# Varying a minibinder against a Cupriavidus protein

The target was a carboxypeptidase regulatory-like domain-containing protein from Cupriavidus, possibly a single domain of it: MQSMLAIAARFNVRLTMVDARRGKPLGGATVVVASQEGRPMLHMTASGPLFYMRLKPGTYRLAVGYQGRDQMRDVVVAREPLELTFRLPVNTLEDDWLLCATPCPRR

The starting design was a 70-residue minibinder: MKSKYTAINFMIVPEDPNLIAVIEISSDGKNVKVKYKFIGKFSKEQIEDVKELGKELKKEFEEFLKEANQ

Predicted structure:
């Protein structure tokens, strides 16, 4: 009887990354979590659009980046869960160039 | 939109706040994979605890995908 709702409830900070233009789920964004003191806790690429965290109460800085553009949010984690959506601009022309397998044209 | 790829990352901070584990569960529409990332020096028991959670999350994710596809 476990469901995605039951899974989500076990994590108190839930991030969703979407394409800003169409709202479609977007994978490949960079997620950075920093503590209240600004100390980096995590820096990784999220291969999918969902990033769920279990964080102790406090203030954190969340940064989500895509194609060299970052969005930062200072969040306060308390008793109520946080659901955050990051709408990320997607530049398909530069994506095509950067995703060349081989050979890639030089810029 | 033919691709059915999706993934979820789960970040967990154990009792020691200097330790961070990330469980990534992904699907390409056919198979579900689980990947782990550990930051800091985890003990053998801590790693096994995270992996047991990863198995639980994988099973729940697989059940979710079956329901979504029916």
């Amino acid at each position: 009887m476990q469901s995605m709702l039951a899974i989500a409830a076990r994590f108190n900070v839930r991030l969703t990354m979407v394409d800003a233009r169409r709202g479609k789920p977007l994978g490949g964004a960079t997620v950075v979590v920093a503590s209240q003191e600004g100390r980096p806790m995590l820096h990784m690429t999220a291969s999918g659009p969902l990033f769920y965290m279990r964080l102790k109460p406090g203030t954190y800085r969340l940064a989500v980046g895509y194609q060299g553009r970052d969005q930062m949010r200072d969040v306060v984690v308390a008793r109520e869960p946080l659901e955050l959506t990051f709408r990320l601009p997607v530049n398909t022309l530069e994506d095509d160039w950067l995703l060349c397998a081989t050979p890639c044209p030089r810029r | 939109m033919k691709s059915k790829y999706t993934a979820i990352n789960f970040m967990i901070v154990p009792e020691d706040p200097n330790l961070i584990a990330v469980i990534e569960i992904s699907s390409d529409g056919k198979n579900v994979k689980v990947k782990y990332k550990f930051i800091g020096k985890f003990s053998k028991e801590q790693i096994e605890d995270v992996k047991e959670l990863g198995k639980e999350l994988k099973k729940e994710f697989e059940e979710f995908l079956k329901e979504a596809n029916q």

All structures and binding outcomes here were computed from modeled complexes, and none was measured.

The site combined a target strand, L50 to R54, with a neighboring helical face. The binder's first strand paired with the target strand through backbone hydrogen bonds from N9 and M11. Its second strand lay against target M41, L42 and M44, while its helix met target M4, I7 and R10. Each variant was built on and compared with the baseline, the best design up to that point.

## 1. I8R, E56Q and L57I

For binding to the target, I8R, E56Q and L57I together were predicted to be neutral, and the baseline stayed.

On the binder's first strand, R8 kept the contact with target L50 but lost Y52. On its helix, Q56 replaced a salt bridge to target R10 with a hydrogen bond, and I57 still touched target I7. New contacts from binder V13 and E15 to target R54, L55 and K56 may have offset the losses.

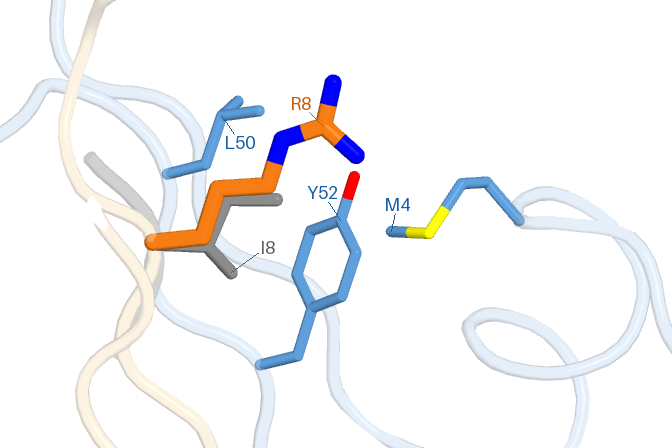
I8R near target M4, L50 and Y52, with the old side chain gray, the new one orange and target residues blue. Each close-up shows one of several predicted models, with close polar atoms joined by dashes; the text goes by what most predictions agree on, which may be fewer bonds.

## 2. N9Y, I12Q and F64V

Predicted binding after N9Y, I12Q and F64V deteriorated sharply, and the variant was discarded.

No reliable complex emerged. Binder N9 had paired with target L50 and Y52 while resting against F51, where a tyrosine ring may not fit. Binder I12 had only grazed target F11 and R54, and F64 had covered target M4, which valine might not reach. Any of these changes could have contributed.

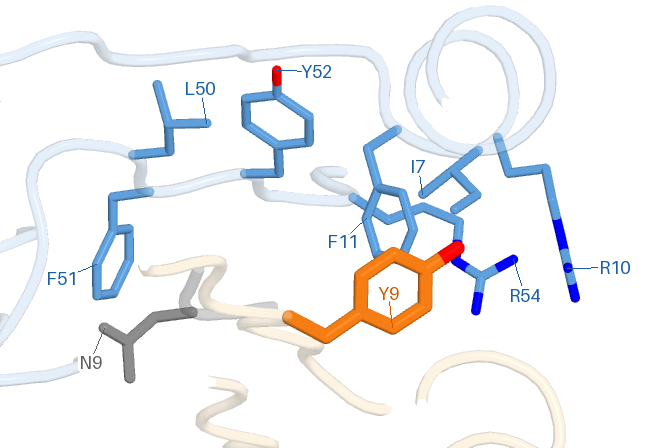
N9Y overlaid on the baseline pose, near target L50, F51 and Y52.

## 3. M11W and E60Q

Per the model, M11W with E60Q probably impaired recognition of the target severely, so neither was kept.

Binder M11 had nestled among target V33, L42, F51 and M53. Methionine can bend to fit such a hydrophobic pocket, whereas tryptophan is broad and rigid, which may explain why no dependable pose was found. The effect of changing binder E60, which had touched target I7, could not be separated.

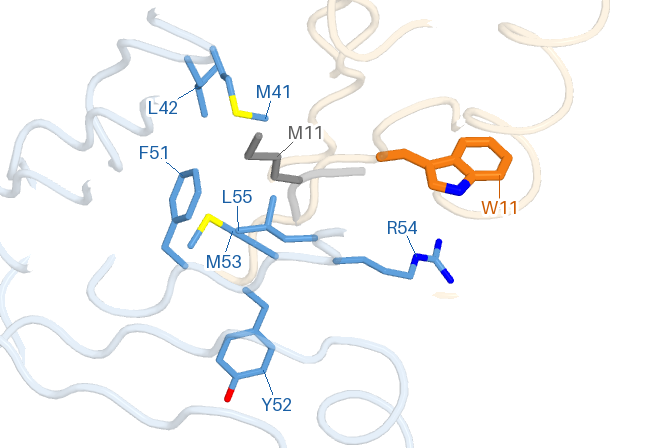
M11W overlaid on the baseline pose, near target L42, F51 and M53.

## 4. Y5F, I8V and N9I

With Y5F, I8V and N9I installed, the design was expected to be a far inferior binder and was set aside.

The pose shifted. Binder V8 took over N9's contact with target F51 and its backbone bond to Y52, while I9 moved against target F11. Binder F10 left target I7, F11 and Y52 for M53. This suggested that the strand had slipped out of register. In the binder's loop, F5 lacked tyrosine's hydroxyl and no longer held target S47.

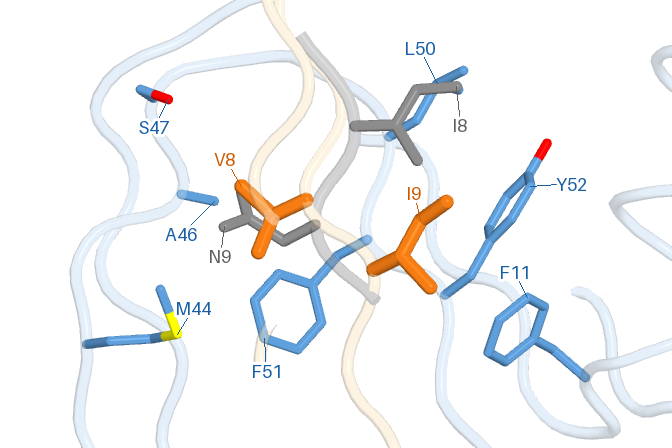
N9I and I8V near target F11, M44, F51 and Y52.

## 5. N9I, I20T and V22W

The modeled interaction of the N9I, I20T and V22W variant lost much strength against the baseline, which remained in place.

The binder could not be placed with confidence. On its second strand, I20 had touched target M41, and V22 had touched target L42 and M44. Threonine brought polarity to this greasy surface and tryptophan added considerable bulk. Isoleucine also removed the binder's polar amide at position 9, leaving several plausible causes.

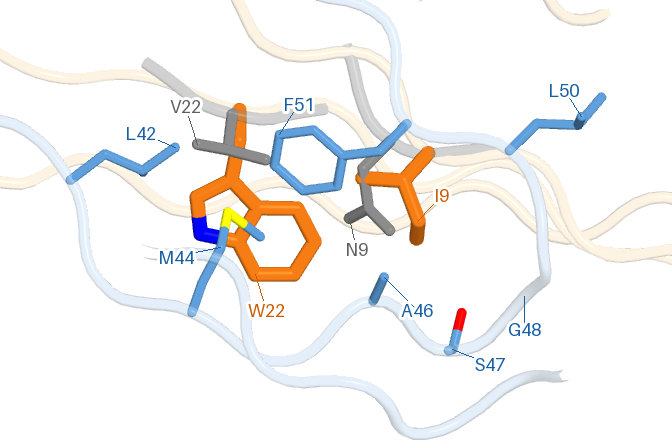
N9I and V22W near target L42, M44, S47 and F51.

## 6. F10Y and I20H

For predicted binding, F10Y with I20H was strongly detrimental, and the pair was dropped.

No convincing pose was obtained. Binder F10 had lain among target I7, F11 and Y52, where an added hydroxyl might be crowded or lack a partner. Histidine at binder position 20 put a polar ring where isoleucine had met target M41, probably a poor match for that nonpolar side chain.

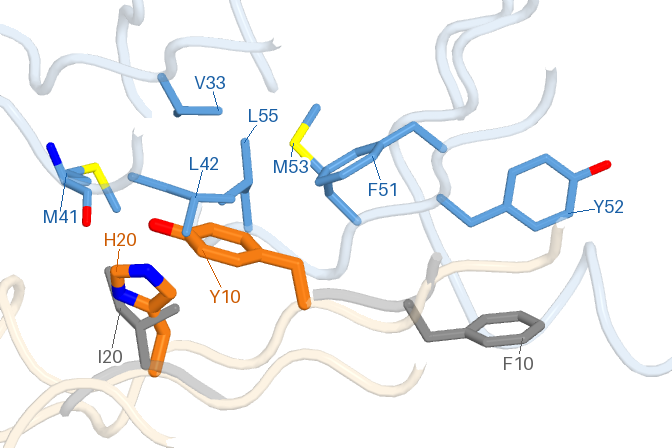
F10Y and I20H overlaid on the baseline pose, near target M41, L42 and Y52.

## 7. M1L, I12T and F61H

After M1L, I12T and F61H, computed binding deteriorated greatly, and the baseline was retained.

The complex became uncertain, which the old contacts did little to explain. Binder M1 had no stable partner, I12 only brushed target F11 and R54, and F61 only brushed target M4 and I7. Making positions 12 and 61 more polar might have disturbed the binder's own packing.

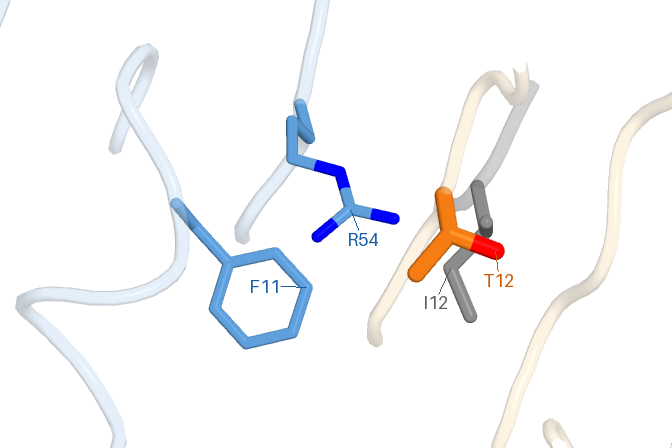
I12T beside target F11 and R54.

## 8. Y5F, M11E and L19P

The model indicated that Y5F, M11E and L19P probably damaged recognition badly, and they went no further.

Again there was no trustworthy pose. Glutamate at binder position 11 would bury a charge among target V33, L42, F51 and M53, which is usually costly. The binder also lost the Y5 hydroxyl near target S47, and proline may have distorted its loop at position 19, which had made no lasting target contact.

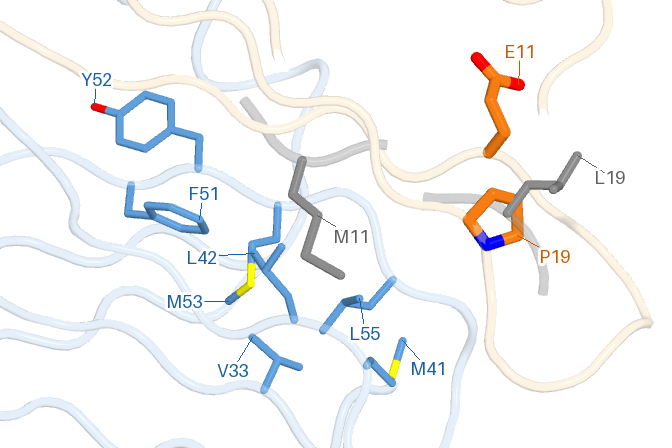
M11E and L19P overlaid on the baseline pose, near target V33, L42, F51 and M53.

## 9. F10S, E15D and E62K

Carrying F10S, E15D and E62K, the design was predicted to be a superior binder and became the baseline.

Binder S10 still touched target F11 but gave up I7 and Y52. Nearby, binder I8 gained target M4 and I7, and N9 gained target M44, so removing the ring may have let the strand settle closer. In the binder's loop, D15 formed a backbone hydrogen bond to target K56, which E15 had only grazed. Helix position 62 had no stable target contact before or after. No substitution could be credited alone.

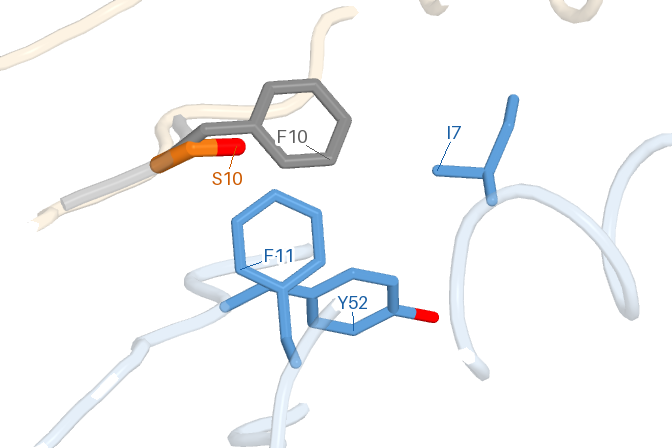
F10S beside target I7, F11 and Y52.

## 10. Y5F, M11E and E56R

The variant with Y5F, M11E and E56R lost a great deal of predicted binding strength and was rejected.

No credible complex formed. Y5F and M11E again removed the hydroxyl near target S47 and put a charge into the hydrophobic pocket. E56R also replaced the binder's salt-bridge partner for target R10 with a like charge, inviting repulsion.

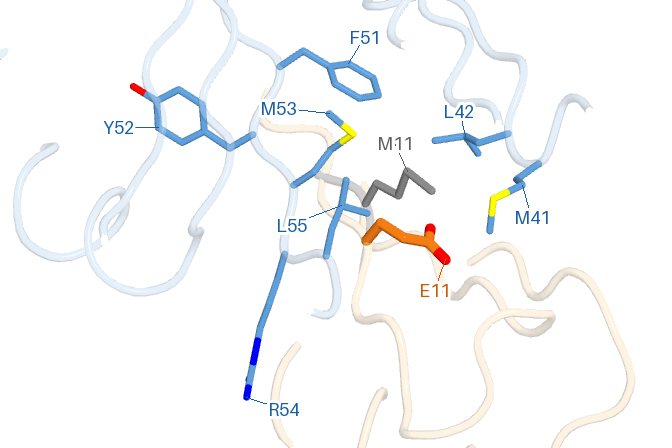
M11E near target M41, L42, F51 and M53.

## 11. N9M, P17V and I20M

In the prediction, N9M, P17V and I20M were highly detrimental to binding, leaving the baseline unchanged.

In this baseline, binder N9 also hydrogen-bonded to target S47. M9 touched target M44, A46 and F51 but lost that bond and the backbone pairing with L50. Binder Y5 came away from target S47 too. Binder M20 preserved the contacts with target M41 and L42, and V17 lost only a faint one with M41. The pattern suggested that hydrophobic contact could not replace asparagine's hydrogen bonding.

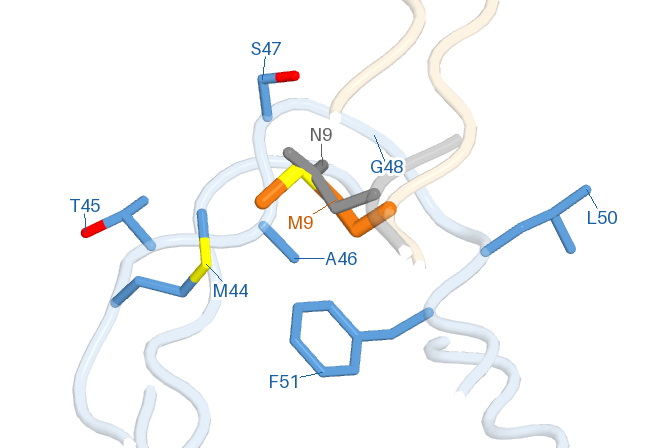
N9M near target M44, A46, S47 and F51.

## 12. D15Y and E67F

Modeled binding after D15Y and E67F deteriorated markedly, so both were discarded.

Binder Y15 only skimmed target K56, losing D15's hydrogen bond. Near the end of the binder's helix, E67 had hydrogen-bonded to target S3 and the backbone of M1, but F67 merely brushed M1. Both ends of the interface thus lost polar anchors, a plausible cause of the decline. Binder Y5 and I8 also let go of target S47 and Y52, respectively.

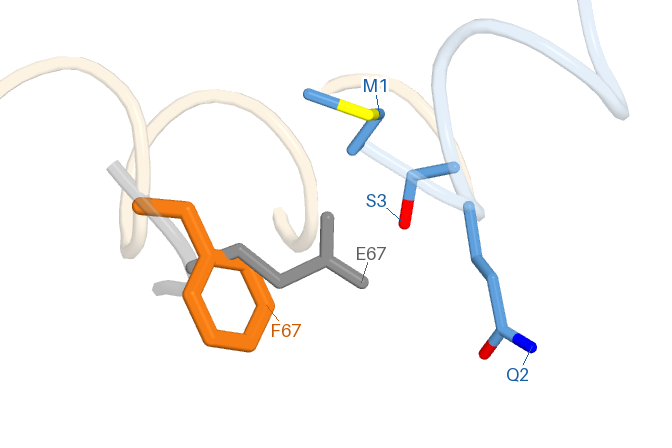
E67F beside target M1, Q2 and S3.

## 13. V32T and A68Q

Per the model, V32T with A68Q probably enhanced recognition, and this variant became the baseline.

Neither binder position, 32 on the third strand or 68 on the helix, held the target steadily before or after. Binder I8 even lost target M4 and I7, and D15 lost its backbone bond to target K56. The contacts did not explain the gain.

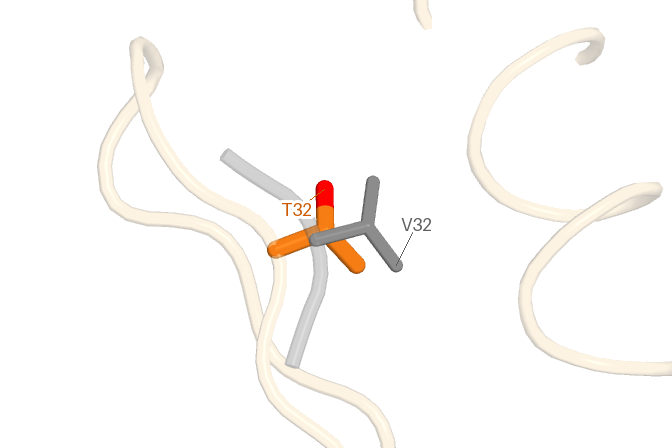
V32T, with no target residue close enough to be drawn.

## 14. M1G, I20V and E24S

With M1G, I20V and E24S in place, the design was expected to be a superior binder and was carried forward.

Binder V20 touched target L42 as well as M41, staying nonpolar while taking less room than isoleucine. Binder S24 gave up E24's hydrogen bond to target S47 and lightly touched M44. Meanwhile, binder Y5 left target S47 to lie against P25, P49 and L50, a nonpolar surface suited to its ring. That rearrangement may have helped, though its cause was not isolated. Binder position 1 still had no regular partner.

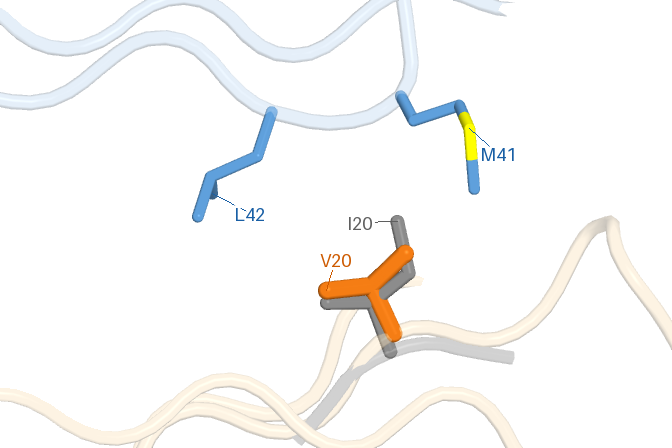
I20V beside target M41 and L42.

## 15. A7M, V22I and E67K

The computed interaction of the A7M, V22I and E67K variant was far weaker than that of the baseline, which stayed.

Binder M7 touched only target S47, as alanine had, and I22 kept target M44 but lost L42. Binder K67 lost the contact with target M1 and the hydrogen bond to S3, barely reaching Q2. Lysine probably suited the start of a helix less well than glutamate did. Binder Y5 also left its nonpolar patch, and new contacts from binder I8 and E60 evidently did not compensate.

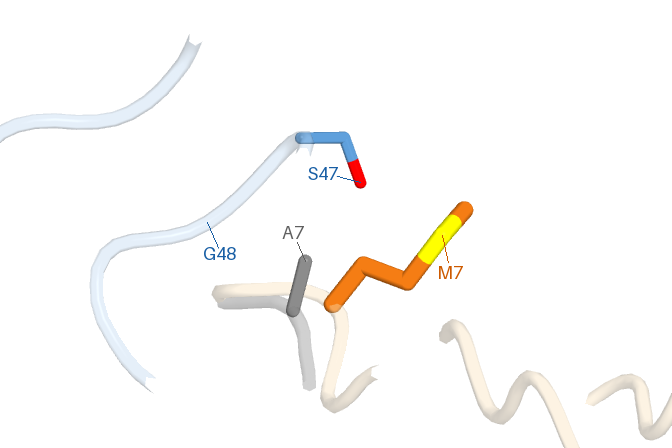
A7M beside target S47 and G48.

## 16. N18S, E56S and E67F

For binding, N18S, E56S and E67F were predicted to be very detrimental, and none was adopted.

Binder S56 hydrogen-bonded to target R10 but lost glutamate's salt bridge and packing. Binder F67 touched target M1 but could not bond to S3, while loop position 18 still only grazed target R39. Elsewhere, binder Y5, D15 and V22 lost target P25, K56 and L42, respectively. Since the E56Q variant had tolerated a neutral residue, the missing R10 salt bridge was unlikely to be the whole explanation.

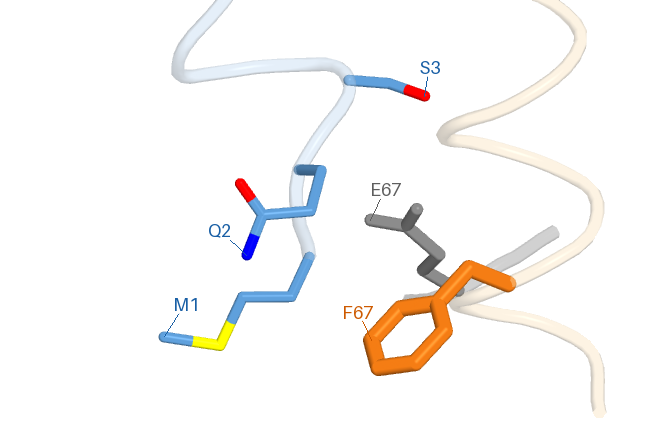
E67F near target M1, Q2 and S3.

## 17. M11Q and N18A

Following M11Q and N18A, predicted binding deteriorated steeply, and the variant was abandoned.

No reliable pose remained. Binder N18 had scarcely reached target R39, making position 11 the likelier cause. Glutamine resembles methionine in size and flexibility, so the pocket formed by target V33, M41, L42, F51 and M53 appeared to need nonpolar character as well as fit.

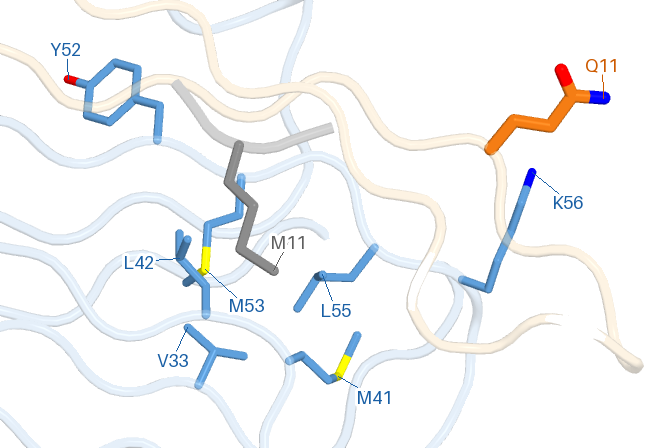
M11Q overlaid on the baseline pose, near target V33, M41, L42 and M53.

## 18. S10K, L53F and E67W

According to the model, S10K, L53F and E67W probably impaired recognition severely, and the baseline held.

The binder's placement became uncertain. Its small S10 had sat against target F11, where a long, charged lysine might be crowded. Binder L53 had touched target R10 and now carried a larger ring, while W67 removed the carboxylate that had bonded to target S3.

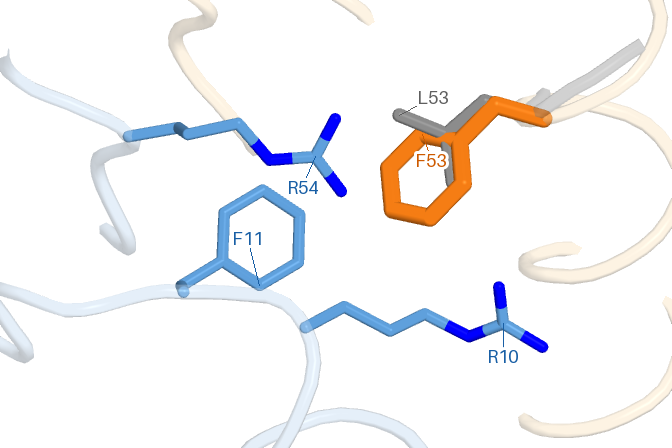
L53F overlaid on the baseline pose, near target R10, F11 and R54.

## 19. L53F and Q68V

With L53F and Q68V installed, the design was predicted to be an inferior binder and was not kept.

Binder F53 reached target F11 and R54 in addition to R10, and P17 gained a backbone bond to target R39. However, binder E56 stopped packing against target R10 and L57 lost target I7, so the ring may have displaced its helical neighbors. Binder V68 also lost Q68's faint contact with target M1.

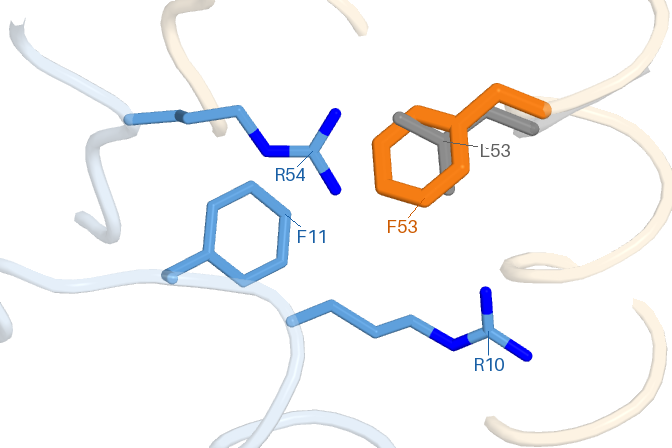
L53F beside target R10, F11 and R54.

## The resulting design

The best design overall was variant 14: GKSKYTAINSMIVPDDPNLVAVISISSDGKNTKVKYKFIGKFSKEQIEDVKELGKELKKEFKEFLKEQNQ

It carried M1G, F10S, E15D, I20V, E24S, V32T, E62K and A68Q. Its modeled interface was confident, and it was predicted to bind far better than the starting design.

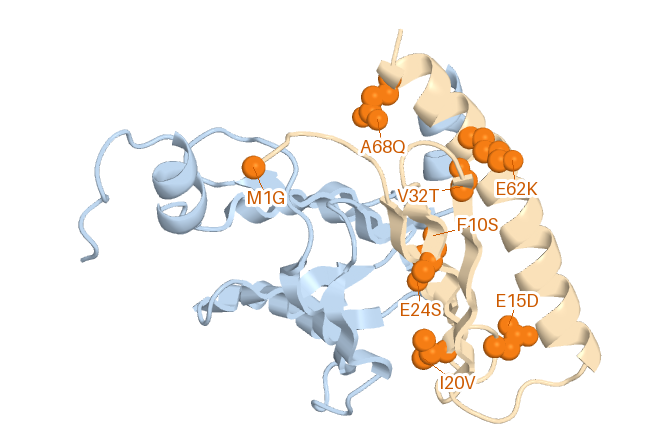
The whole final complex, with the target pale blue, the binder pale orange and side chains that differ from the start as orange spheres.

## What this target wants from a binder

The predictions favored a binder strand paired with target L50, Y52 and R54 through the backbones of N9, M11 and V13. Position 9 favored asparagine, able to bond to target S47, and position 11 favored flexible, nonpolar methionine. Every variant replacing either was predicted to bind far worse, although each also carried other substitutions.

Beside that strand, the models favored a small serine at binder position 10, compact valines at 20 and 22 against target M41, L42 and M44, and tyrosine at 5 against target P25, P49 and L50. On the binder's helix, L53 met target R10, while L57, F61 and F64 covered the nonpolar face of target M1, M4, I7 and F11. Acidic residues lined the edges: binder D15 for target K56, E56 and E60 for target R10, and E67 for target S3.

The predictions argued against bulky hydrophobic residues at binder position 9, polar or oversized ones at 11, polar ones at 20, large ones at 10 or 53, and aromatic or positive ones at 67. They favored preserving the strand pairing and its polar anchors over adding bulk to gain contact.